The target was glucose-inhibited division protein A from Enterobacteriaceae, possibly a single domain of it.

Target sequence: MRSKSSWRNENTLLPATLDYRQVSGLSNEVIAKLNDHKPASIGQASRISGVTPAAISILLVWLKKQGMLRRSA

Starting antibody Fv, with heavy (HC) and light (LC) chains each numbered sequentially: VH: QVQLQQPGADLVRPGVSVKLSCKASGYTFTNHDMNWVKQRPGQGLEWIGMISPYRDFTRLSQKFKDKATLTVDKSSSTAYMQLSSPTSEDSAVYYCARERGPSFALDYWGQGTLVTVSA VL: DIVLTQSPASLTVSLGQRATISCRASKSVDVGVLSLLEWYQQKPGQPPKLLIYRASNLASGIPARFSGSGSRTDFTLTINPVEADDVATYYCQQLADLPDTFGGGTKLEIK

Modelled complex:
């Protein structure tokens, strides 16, 4: 059975070594939270207090541009 | 004062590869992806591809995968695009343009290099 | 590839009037809560200049008589009032899916 979430907001992987200061357009607060929590996926990132839906959209676009879009197996 | 400096013109013989330069200043070069855009005379804009100087990573439009090669020299804050095997179809203005950030908006553009491939 | 269709291809307006330019995408250009649709102005002999980013946000230094609206597949650039300096070709660009694509352009003239 195939998932309907193609880019798969929840399941999209985040690189363990990503320094979120590189993601232009994120606020300093969001950068600090993402670097501190080191979420493994977009779903985990979206549940961090202070990480807004706009920040998640920015992150998804940045990952796509960098060729880093991957989903959990 | 962000600036992207491109040579104004380049006259190219058919089949002789050409390497176009785009010298960036006024910002941290590795913080912004660089895009290349083609515009034939009197026509619209066509995205060629982008390069991330941070990772030295590129993405090319499928149309240009065998035509263009994107590189950067971080030490000189310069982006390059090489056109291989130019034909008259490659005669155009080639712009470099900096991405503002994750939105991909191209907030600063070079003046463009007019490439003329002699028929 | 996402195809952007601009209409009209050209328009002529009087000084002080409203100009409205449409951009329609073949697929939604929304990513989450953001519409990744940009507008550019290009005057003859010049590079394009960013006017509007993320559908409706004015770029730095752009006068408030330019505005953008829309979401998903239907977007509008409005110039009100039109001034002589606005003679140019206007392009939309989508950034939601690679490859990036531009609309075919809309040429604005003053009569």
């Amino acid at each position: 059975m195939r998932s309907k979430s193609s880019w798969r907001n929840e399941n999209t992987l985040l690189p363990a070594t990503l320094d979120y200061r590189q993601v232009s357009g994120l606020s300093n607060e969001v950068i600090a939270k993402l670097n501190d929590h080191k979420p493994a996926s977009i779903g985990q990132a979206s549940r961090i207090s202070g990480v807004t839906p706009a920040a998640i959209s920015i992150l998804l676009v940045w990952l796509k541009k960098q060729g880093m879009l991957r989903r959990s197996a | 004062q962000v600036q992207l400096q491109q040579p104004g013109a380049d006259l190219v013989r058919p089949g002789v590869s050409v390497k176009l330069s785009c010298k960036a200043s006024g910002y941290t070069f590795t913080n912004h992806d660089m895009n290349w855009v083609k515009q034939r005379p009197g026509q619209g804009l066509e995205w060629i591809g982008m390069i991330s100087p941070y990772r030295d990573f590129t993405r090319l439009s499928q149309k240009f995968k065998d035509k263009a090669t994107l590189t950067v020299d971080k030490s000189s804050s310069t982006a390059y695009m090489q056109l291989s095997s130019p034909t008259s179809e490659d005669s155009a203005v080639y712009y470099c343009a900096r991405e503002r950030g994750p939105s991909f908006a191209l907030d600063y553009w070079g003046q463009g290099t007019l490439v003329t491939v002699s028929a | 590839d996402i195809v952007l269709t601009q209409s009209p291809a050209s328009l002529t307006v009087s000084l002080g009037q409203r100009a409205t330019i449409s951009c329609r995408a073949s697929k939604s250009v929304d990513v989450g809560v953001l519409s990744l649709l940009e507008w550019y102005q290009q005057k003859p002999g010049q590079p394009p200049k960013l006017l509007i980013y993320r559908a409706s946000n004015l770029a730095s230094g752009i006068p408030a008589r330019f505005s953008g609206s829309g979401s998903r597949t239907d977007f509008t650039l409005t110039i009100n009032p039109v001034e002589a300096d606005d003679v140019a070709t206007y392009y939309c660009q989508q950034l939601a899916d690679l490859p990036d694509t531009f609309g075919g352009g809309t040429k604005l003239e003053i009569k």

All structures and changes in binding were computed predictions, not measurements.

## Variant 1: HC F57K and LC V33I

HC Phe57, in CDR-H2, rested against target Gln66 and Gly67. LC Val33, in CDR-L1, touched target Pro53 and Ala54, and its backbone hydrogen-bonded to Ser57. The variant matched the starting design in silico and was set aside. The isoleucine preserved valine's contacts, while the lysine only grazed target Gln66.

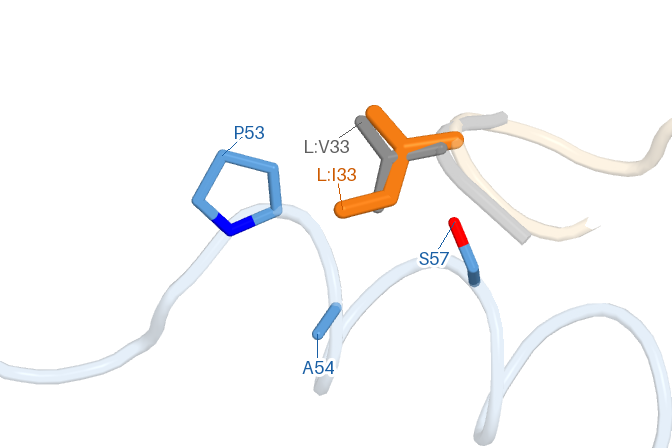
LC V33I, with the old side chain gray, the new one orange, and target Pro53, Ala54 and Ser57 blue. Throughout, dashed lines are the polar contacts of just the one model drawn; the text goes by what most predictions agree on, which may be fewer bonds.

## Variant 2: HC S52Y/P102N and LC V33I/L34F

HC Ser52 hydrogen-bonded to target Gln66, and HC Pro102, in CDR-H3, touched target Ser24, Ile58 and Trp62. LC Val33 and Leu34 together covered target Pro53, Ala54 and Ser57. This combination outperformed the start in silico and became the best design so far.

HC Tyr52 reached the target's Gln22 backbone, Trp62 and Gln66, while LC Phe34 spread over target Ala54, Ser57 and Ile58. The rings may have outweighed the fainter contacts of HC Asn102, though no mutation was isolated.

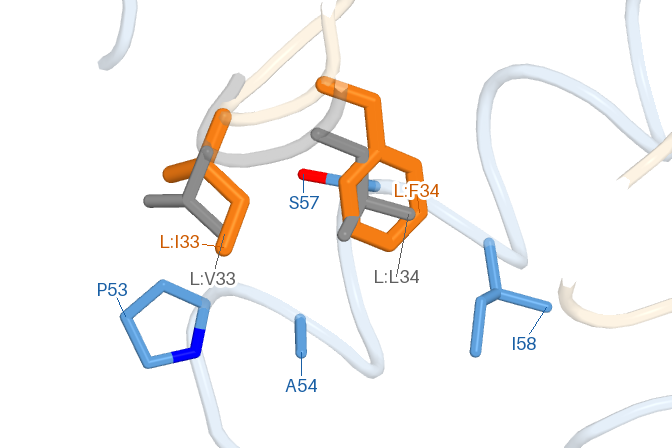
LC V33I/L34F beside target Pro53, Ala54, Ser57 and Ile58.

## Variant 3: HC Y54L/G101Q

HC Tyr54 lay against target Gln22, and HC Gly101 brushed target Ser24 and Gly25. Predicted binding hardly moved, so neither mutation was kept. HC Gln101 settled against target Ser24 while HC Leu54 lost touch, perhaps an even trade.

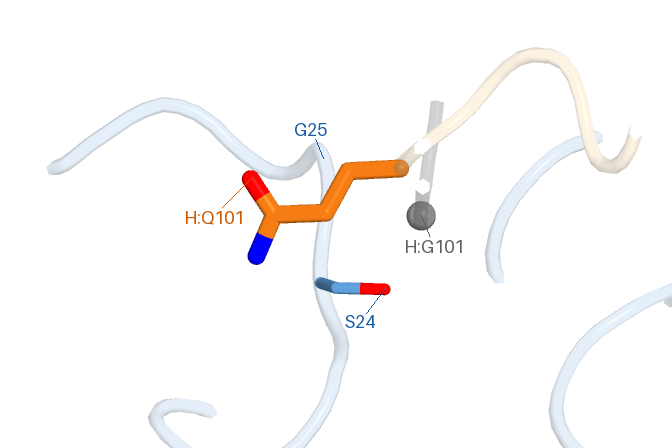
HC G101Q near target Ser24 and Gly25.

## Variant 4: HC N31G and LC F34I

HC Asn31, in CDR-H1, skimmed target Ser24, while LC Phe34 covered target Ala54, Ser57 and Ile58. In silico, the pair underperformed the best design so far by a wide margin, and no reliable complex emerged. Isoleucine may have covered the helix poorly, or glycine may have loosened its loop.

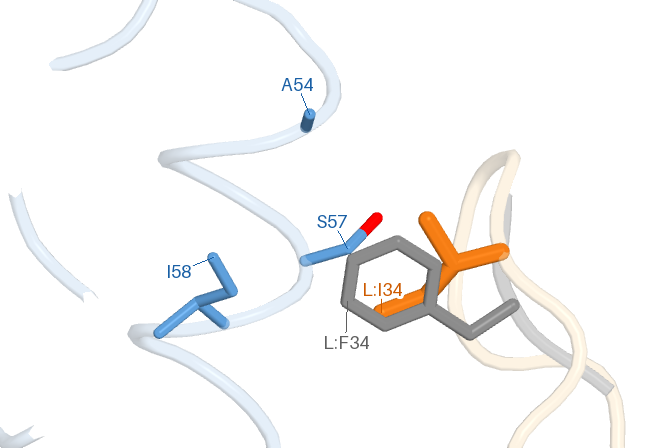
LC F34I with target Ala54, Ser57 and Ile58.

## Variant 5: HC R55N

HC Arg55, in CDR-H2, hydrogen-bonded to target Gln66 and leaned on Met68. Asparagine performed about equally in silico and was not adopted. It only brushed target Gln22, and HC Arg59 lost a hydrogen bond, but a new salt bridge between HC Asp33 and target Lys65 may have compensated.

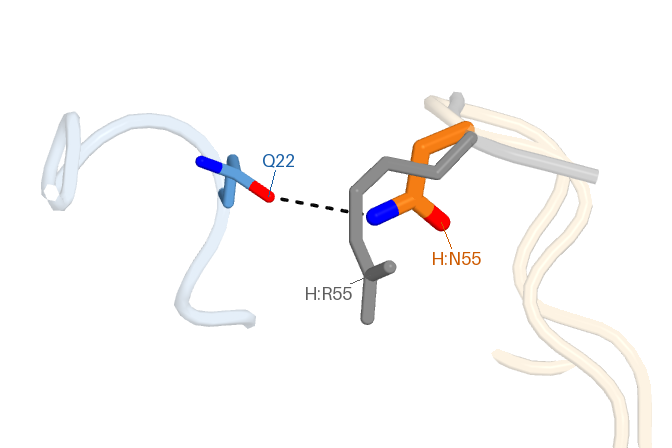
HC R55N near target Gln22, with the old binder superimposed on the new pose.

## Variant 6: HC Y52S/F57Q and LC V31L/A96D

HC Tyr52 engaged target Gln22, Trp62 and Gln66, the last shared with HC Phe57. LC Val31 touched target Val61, and the backbone of LC Ala96, in CDR-L3, hydrogen-bonded to target Lys64. The variant underperformed heavily in silico and could not be placed with confidence. Losing two aromatic rings was a plausible cause, though the LC mutations could also have disturbed the fit.

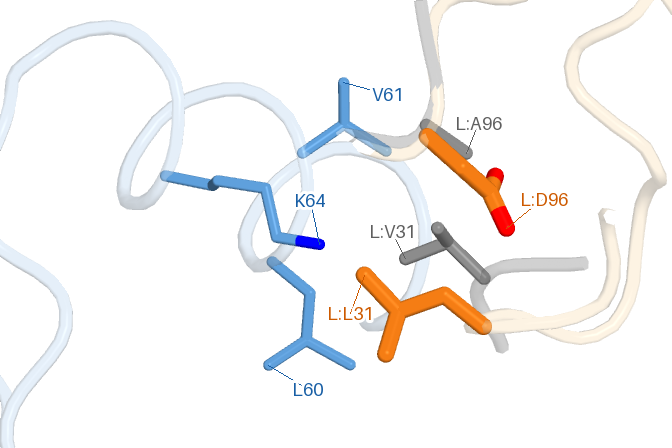
LC V31L/A96D overlaid on the earlier design's pose, with target Leu60, Val61 and Lys64.

## Variant 7: HC G101P and LC D100S

HC Gly101 lightly touched target Ser24 and Gly25, and LC Asp100, in CDR-L3, formed a salt bridge with target Lys65. Together the mutations outperformed the best design so far in silico, and both were carried forward.

HC Pro101 nestled against target Ser24, which also gained a hydrogen bond from HC Tyr52. LC Ser100 made no lasting contact, but HC Asp33 now paired with target Lys65. Proline may have stiffened CDR-H3 in a useful shape, although it was not tested alone.

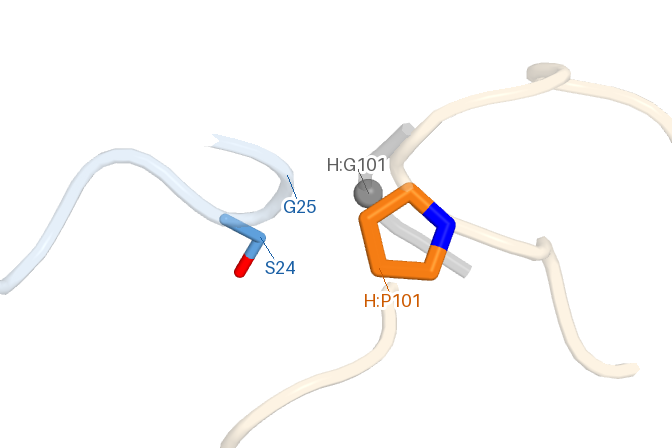
HC G101P beside target Ser24 and Gly25.

## Variant 8: HC P101V and LC F34S

HC Pro101 sat against target Ser24, and LC Phe34 against target Ala54, Ser57 and Ile58. Their replacements greatly underperformed in silico, leaving no trustworthy pose. As in variant 4, suspicion fell on the loss of LC Phe34's broad hydrophobic face, but a second mutation again clouded the cause.

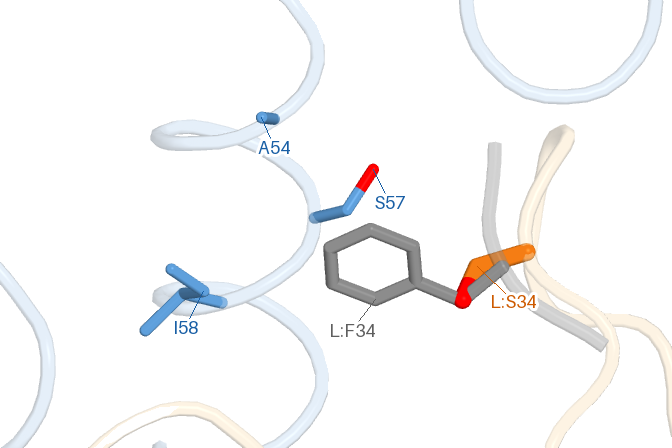
LC F34S overlaid on the earlier design's pose, with target Ala54, Ser57 and Ile58.

## Variant 9: HC Y54R/N102G/A105G and LC I33G

HC Tyr54 touched target Gln22, HC Asn102 grazed target Gly25 and Ile58, and HC Ala105 had no stable target partner. LC Ile33 met target Pro53, Ala54 and Ser57. This set underperformed severely in silico, with no dependable model of the complex. Three new glycines may have made the loops too flexible while removing hydrophobic contact.

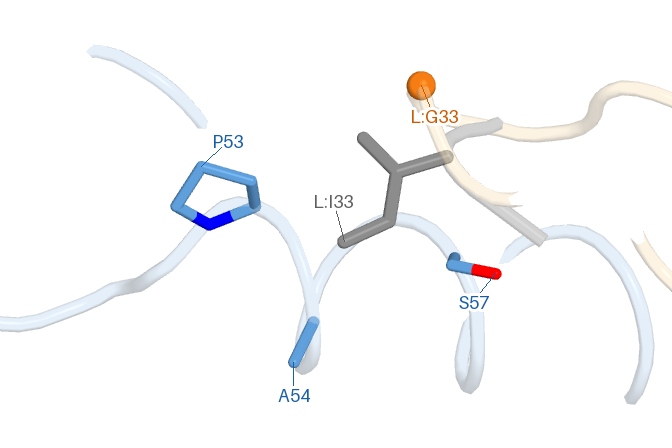
LC I33G with target Pro53, Ala54 and Ser57.

## Variant 10: HC F57K and LC L95I

HC Phe57 rested on target Gln66, and LC Leu95, in CDR-L3, on target Lys65. In silico, the variant outperformed the best design so far and replaced it.

HC Lys57 still touched target Gln66, while LC Ile95 lost contact. HC Met50 now met target Lys65, and HC Arg55 reached target Gln22 and Trp62. The benefit may therefore have come through neighboring residues, and neither mutation could be credited separately.

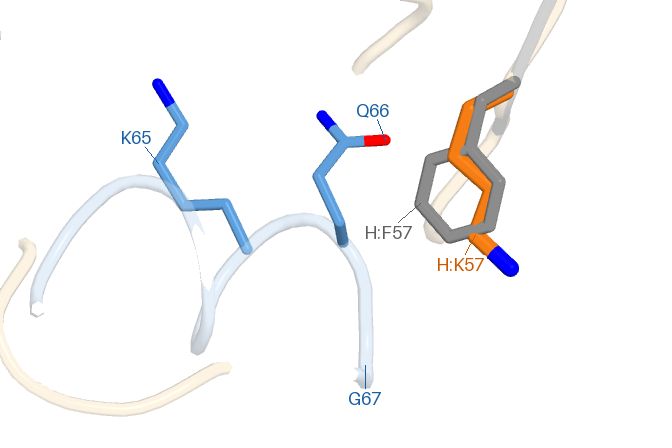
HC F57K near target Lys65, Gln66 and Gly67.

## Variant 11: HC Y52N/R55T/K57H and LC D97W

Between them, HC Tyr52, Arg55 and Lys57 contacted target Gln22, Ser24, Trp62 and Gln66. LC Asp97 formed a salt bridge with target Lys64. The result underperformed in silico. HC His57 stayed against target Gln66, but the other new side chains made only glancing contact. The lost hydrogen bonds and charge pairing probably contributed.

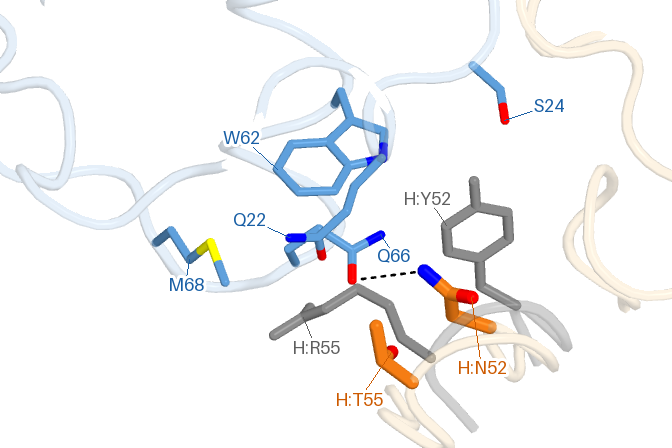
HC Y52N/R55T with target Gln22, Ser24, Trp62 and Gln66.

## Variant 12: HC Y52F and LC G32Y

HC Tyr52 hydrogen-bonded to target Gln22 and Ser24 and touched Trp62, while LC Gly32 skimmed target Ser57 and Leu60. The variant drew level in silico and was not retained. Lacking the hydroxyl, HC Phe52 lost those bonds and met target Lys65 instead. LC Tyr32 reached target Trp7, Pro53, Ile56 and Ser57, possibly offsetting that loss.

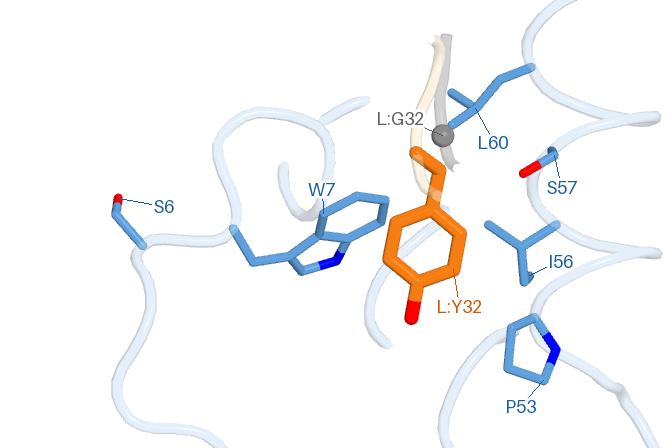
LC G32Y among target Trp7, Pro53, Ile56 and Ser57.

## Variant 13: HC Y54R

HC Tyr54 leaned on target Gln22. Swapping in arginine left predicted binding essentially unchanged, so the tyrosine stayed. HC Arg54 found no consistent partner, suggesting that this contact was dispensable and that Y54R alone did not explain variant 9.

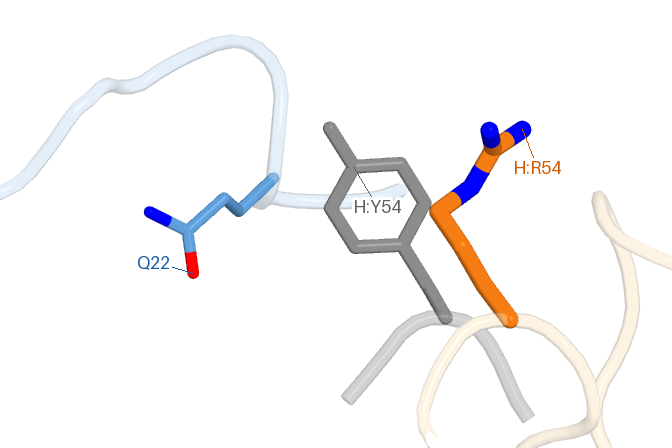
HC Y54R beside target Gln22.

## Variant 14: HC Y52R/N102Q and LC G32S/I33L

HC Tyr52 linked target Gln22, Ser24 and Trp62, and LC Ile33 covered target Pro53 and Ala54. HC Asn102 and LC Gly32 sat loosely by target Gly25 and Ser57, respectively. The combination underperformed the best design so far in silico.

HC Gln102 and LC Ser32 turned those loose contacts into hydrogen bonds. However, HC Arg52 and Asn31 no longer bonded to target Ser24, and LC Leu33 missed target Ala54. The losses apparently outweighed the gains.

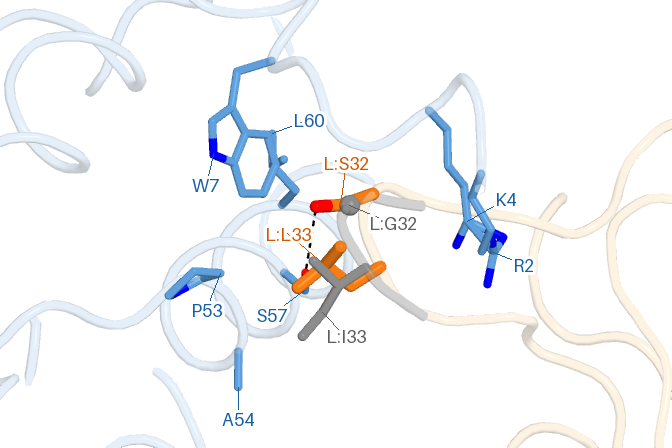
LC G32S/I33L near target Trp7, Pro53, Ala54 and Ser57.

## Variant 15: LC A96R

LC Ala96 held target Lys64 through a backbone hydrogen bond. With arginine there, the design underperformed in silico. The bond disappeared and the new positive charge sat close to the lysine's, making repulsion the likely explanation.

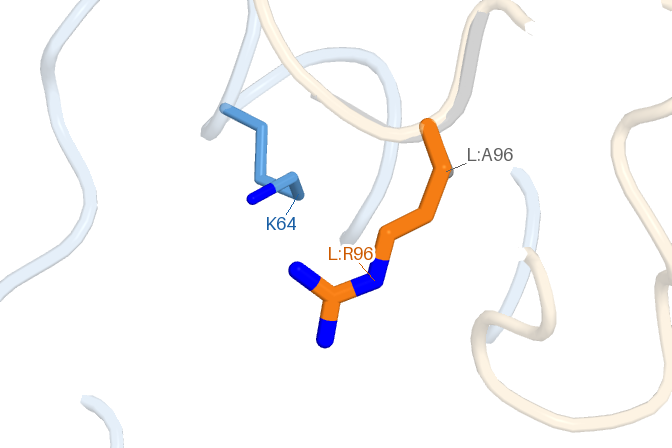
LC A96R beside target Lys64.

## Variant 16: HC R55N

By now, HC Arg55 hydrogen-bonded to target Gln22 and Gln66 and touched Trp62. Asparagine outperformed it in silico and was kept. HC Asn55 retained only the bond to target Gln66, so the contacts did not explain the gain. The same mutation had been neutral in variant 5. One possibility was that removing a positive charge helped once HC Lys57 sat nearby.

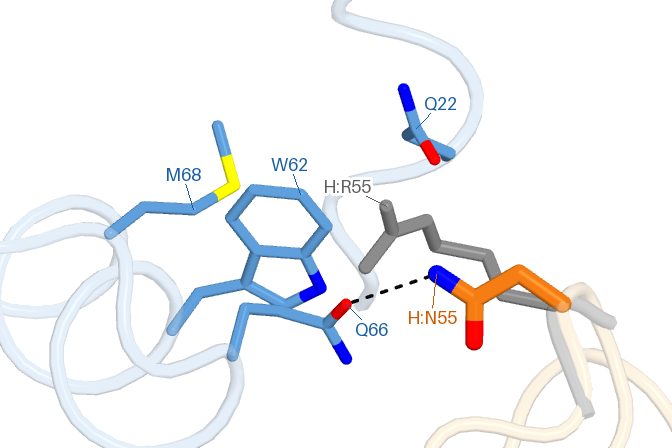
HC R55N with target Gln22, Trp62, Gln66 and Met68.

## The resulting design and the target's preferences

Variant 16 was the best overall and far outperformed the start in silico. It carried HC S52Y/R55N/F57K/G101P/P102N and LC V33I/L34F/L95I/D100S.

Final sequence: VH: QVQLQQPGADLVRPGVSVKLSCKASGYTFTNHDMNWVKQRPGQGLEWIGMIYPYNDKTRLSQKFKDKATLTVDKSSSTAYMQLSSPTSEDSAVYYCARERPNSFALDYWGQGTLVTVSA VL: DIVLTQSPASLTVSLGQRATISCRASKSVDVGIFSLLEWYQQKPGQPPKLLIYRASNLASGIPARFSGSGSRTDFTLTINPVEADDVATYYCQQIADLPSTFGGGTKLEIK

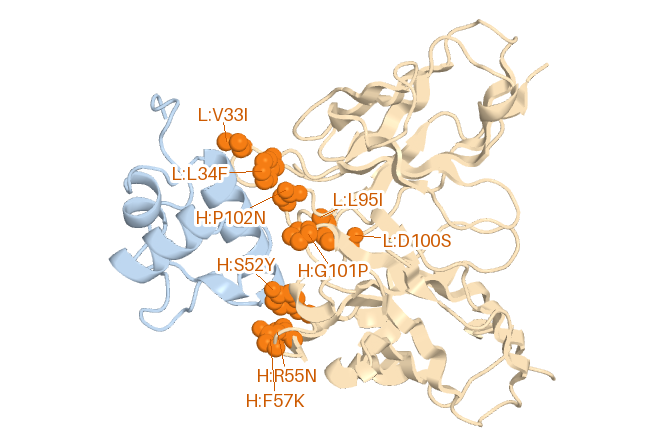
The final complex, with the target pale blue, the binder pale orange and side chains that differ from the start as orange spheres.

The predictions favored hydrophobic cover along the target helix at Pro53, Ala54, Ile58 and Val61. This came from LC Val31, Ile33 and Leu36 and the rings of LC Phe34 and HC Phe104. They also favored tyrosine at HC 52, able to touch target Trp62 while hydrogen-bonding to Gln22 and Ser24. A proline at HC 101 suited target Ser24, and a neutral amide at HC 55 suited target Gln66.

The target's lysines were best met by acidic or backbone partners: HC Asp33 and Glu99 for Lys65, and the backbone of the small LC Ala96 for Lys64. HC Arg59 bonded to the backbone of both lysines, while HC 54 appeared tolerant of change.

The clearest thing to avoid was a positive charge at LC 96. Designs that lost the LC 34 ring, put a nonaromatic residue at HC 52 or added loop glycines were also disfavored, though those lessons rested on combined mutations.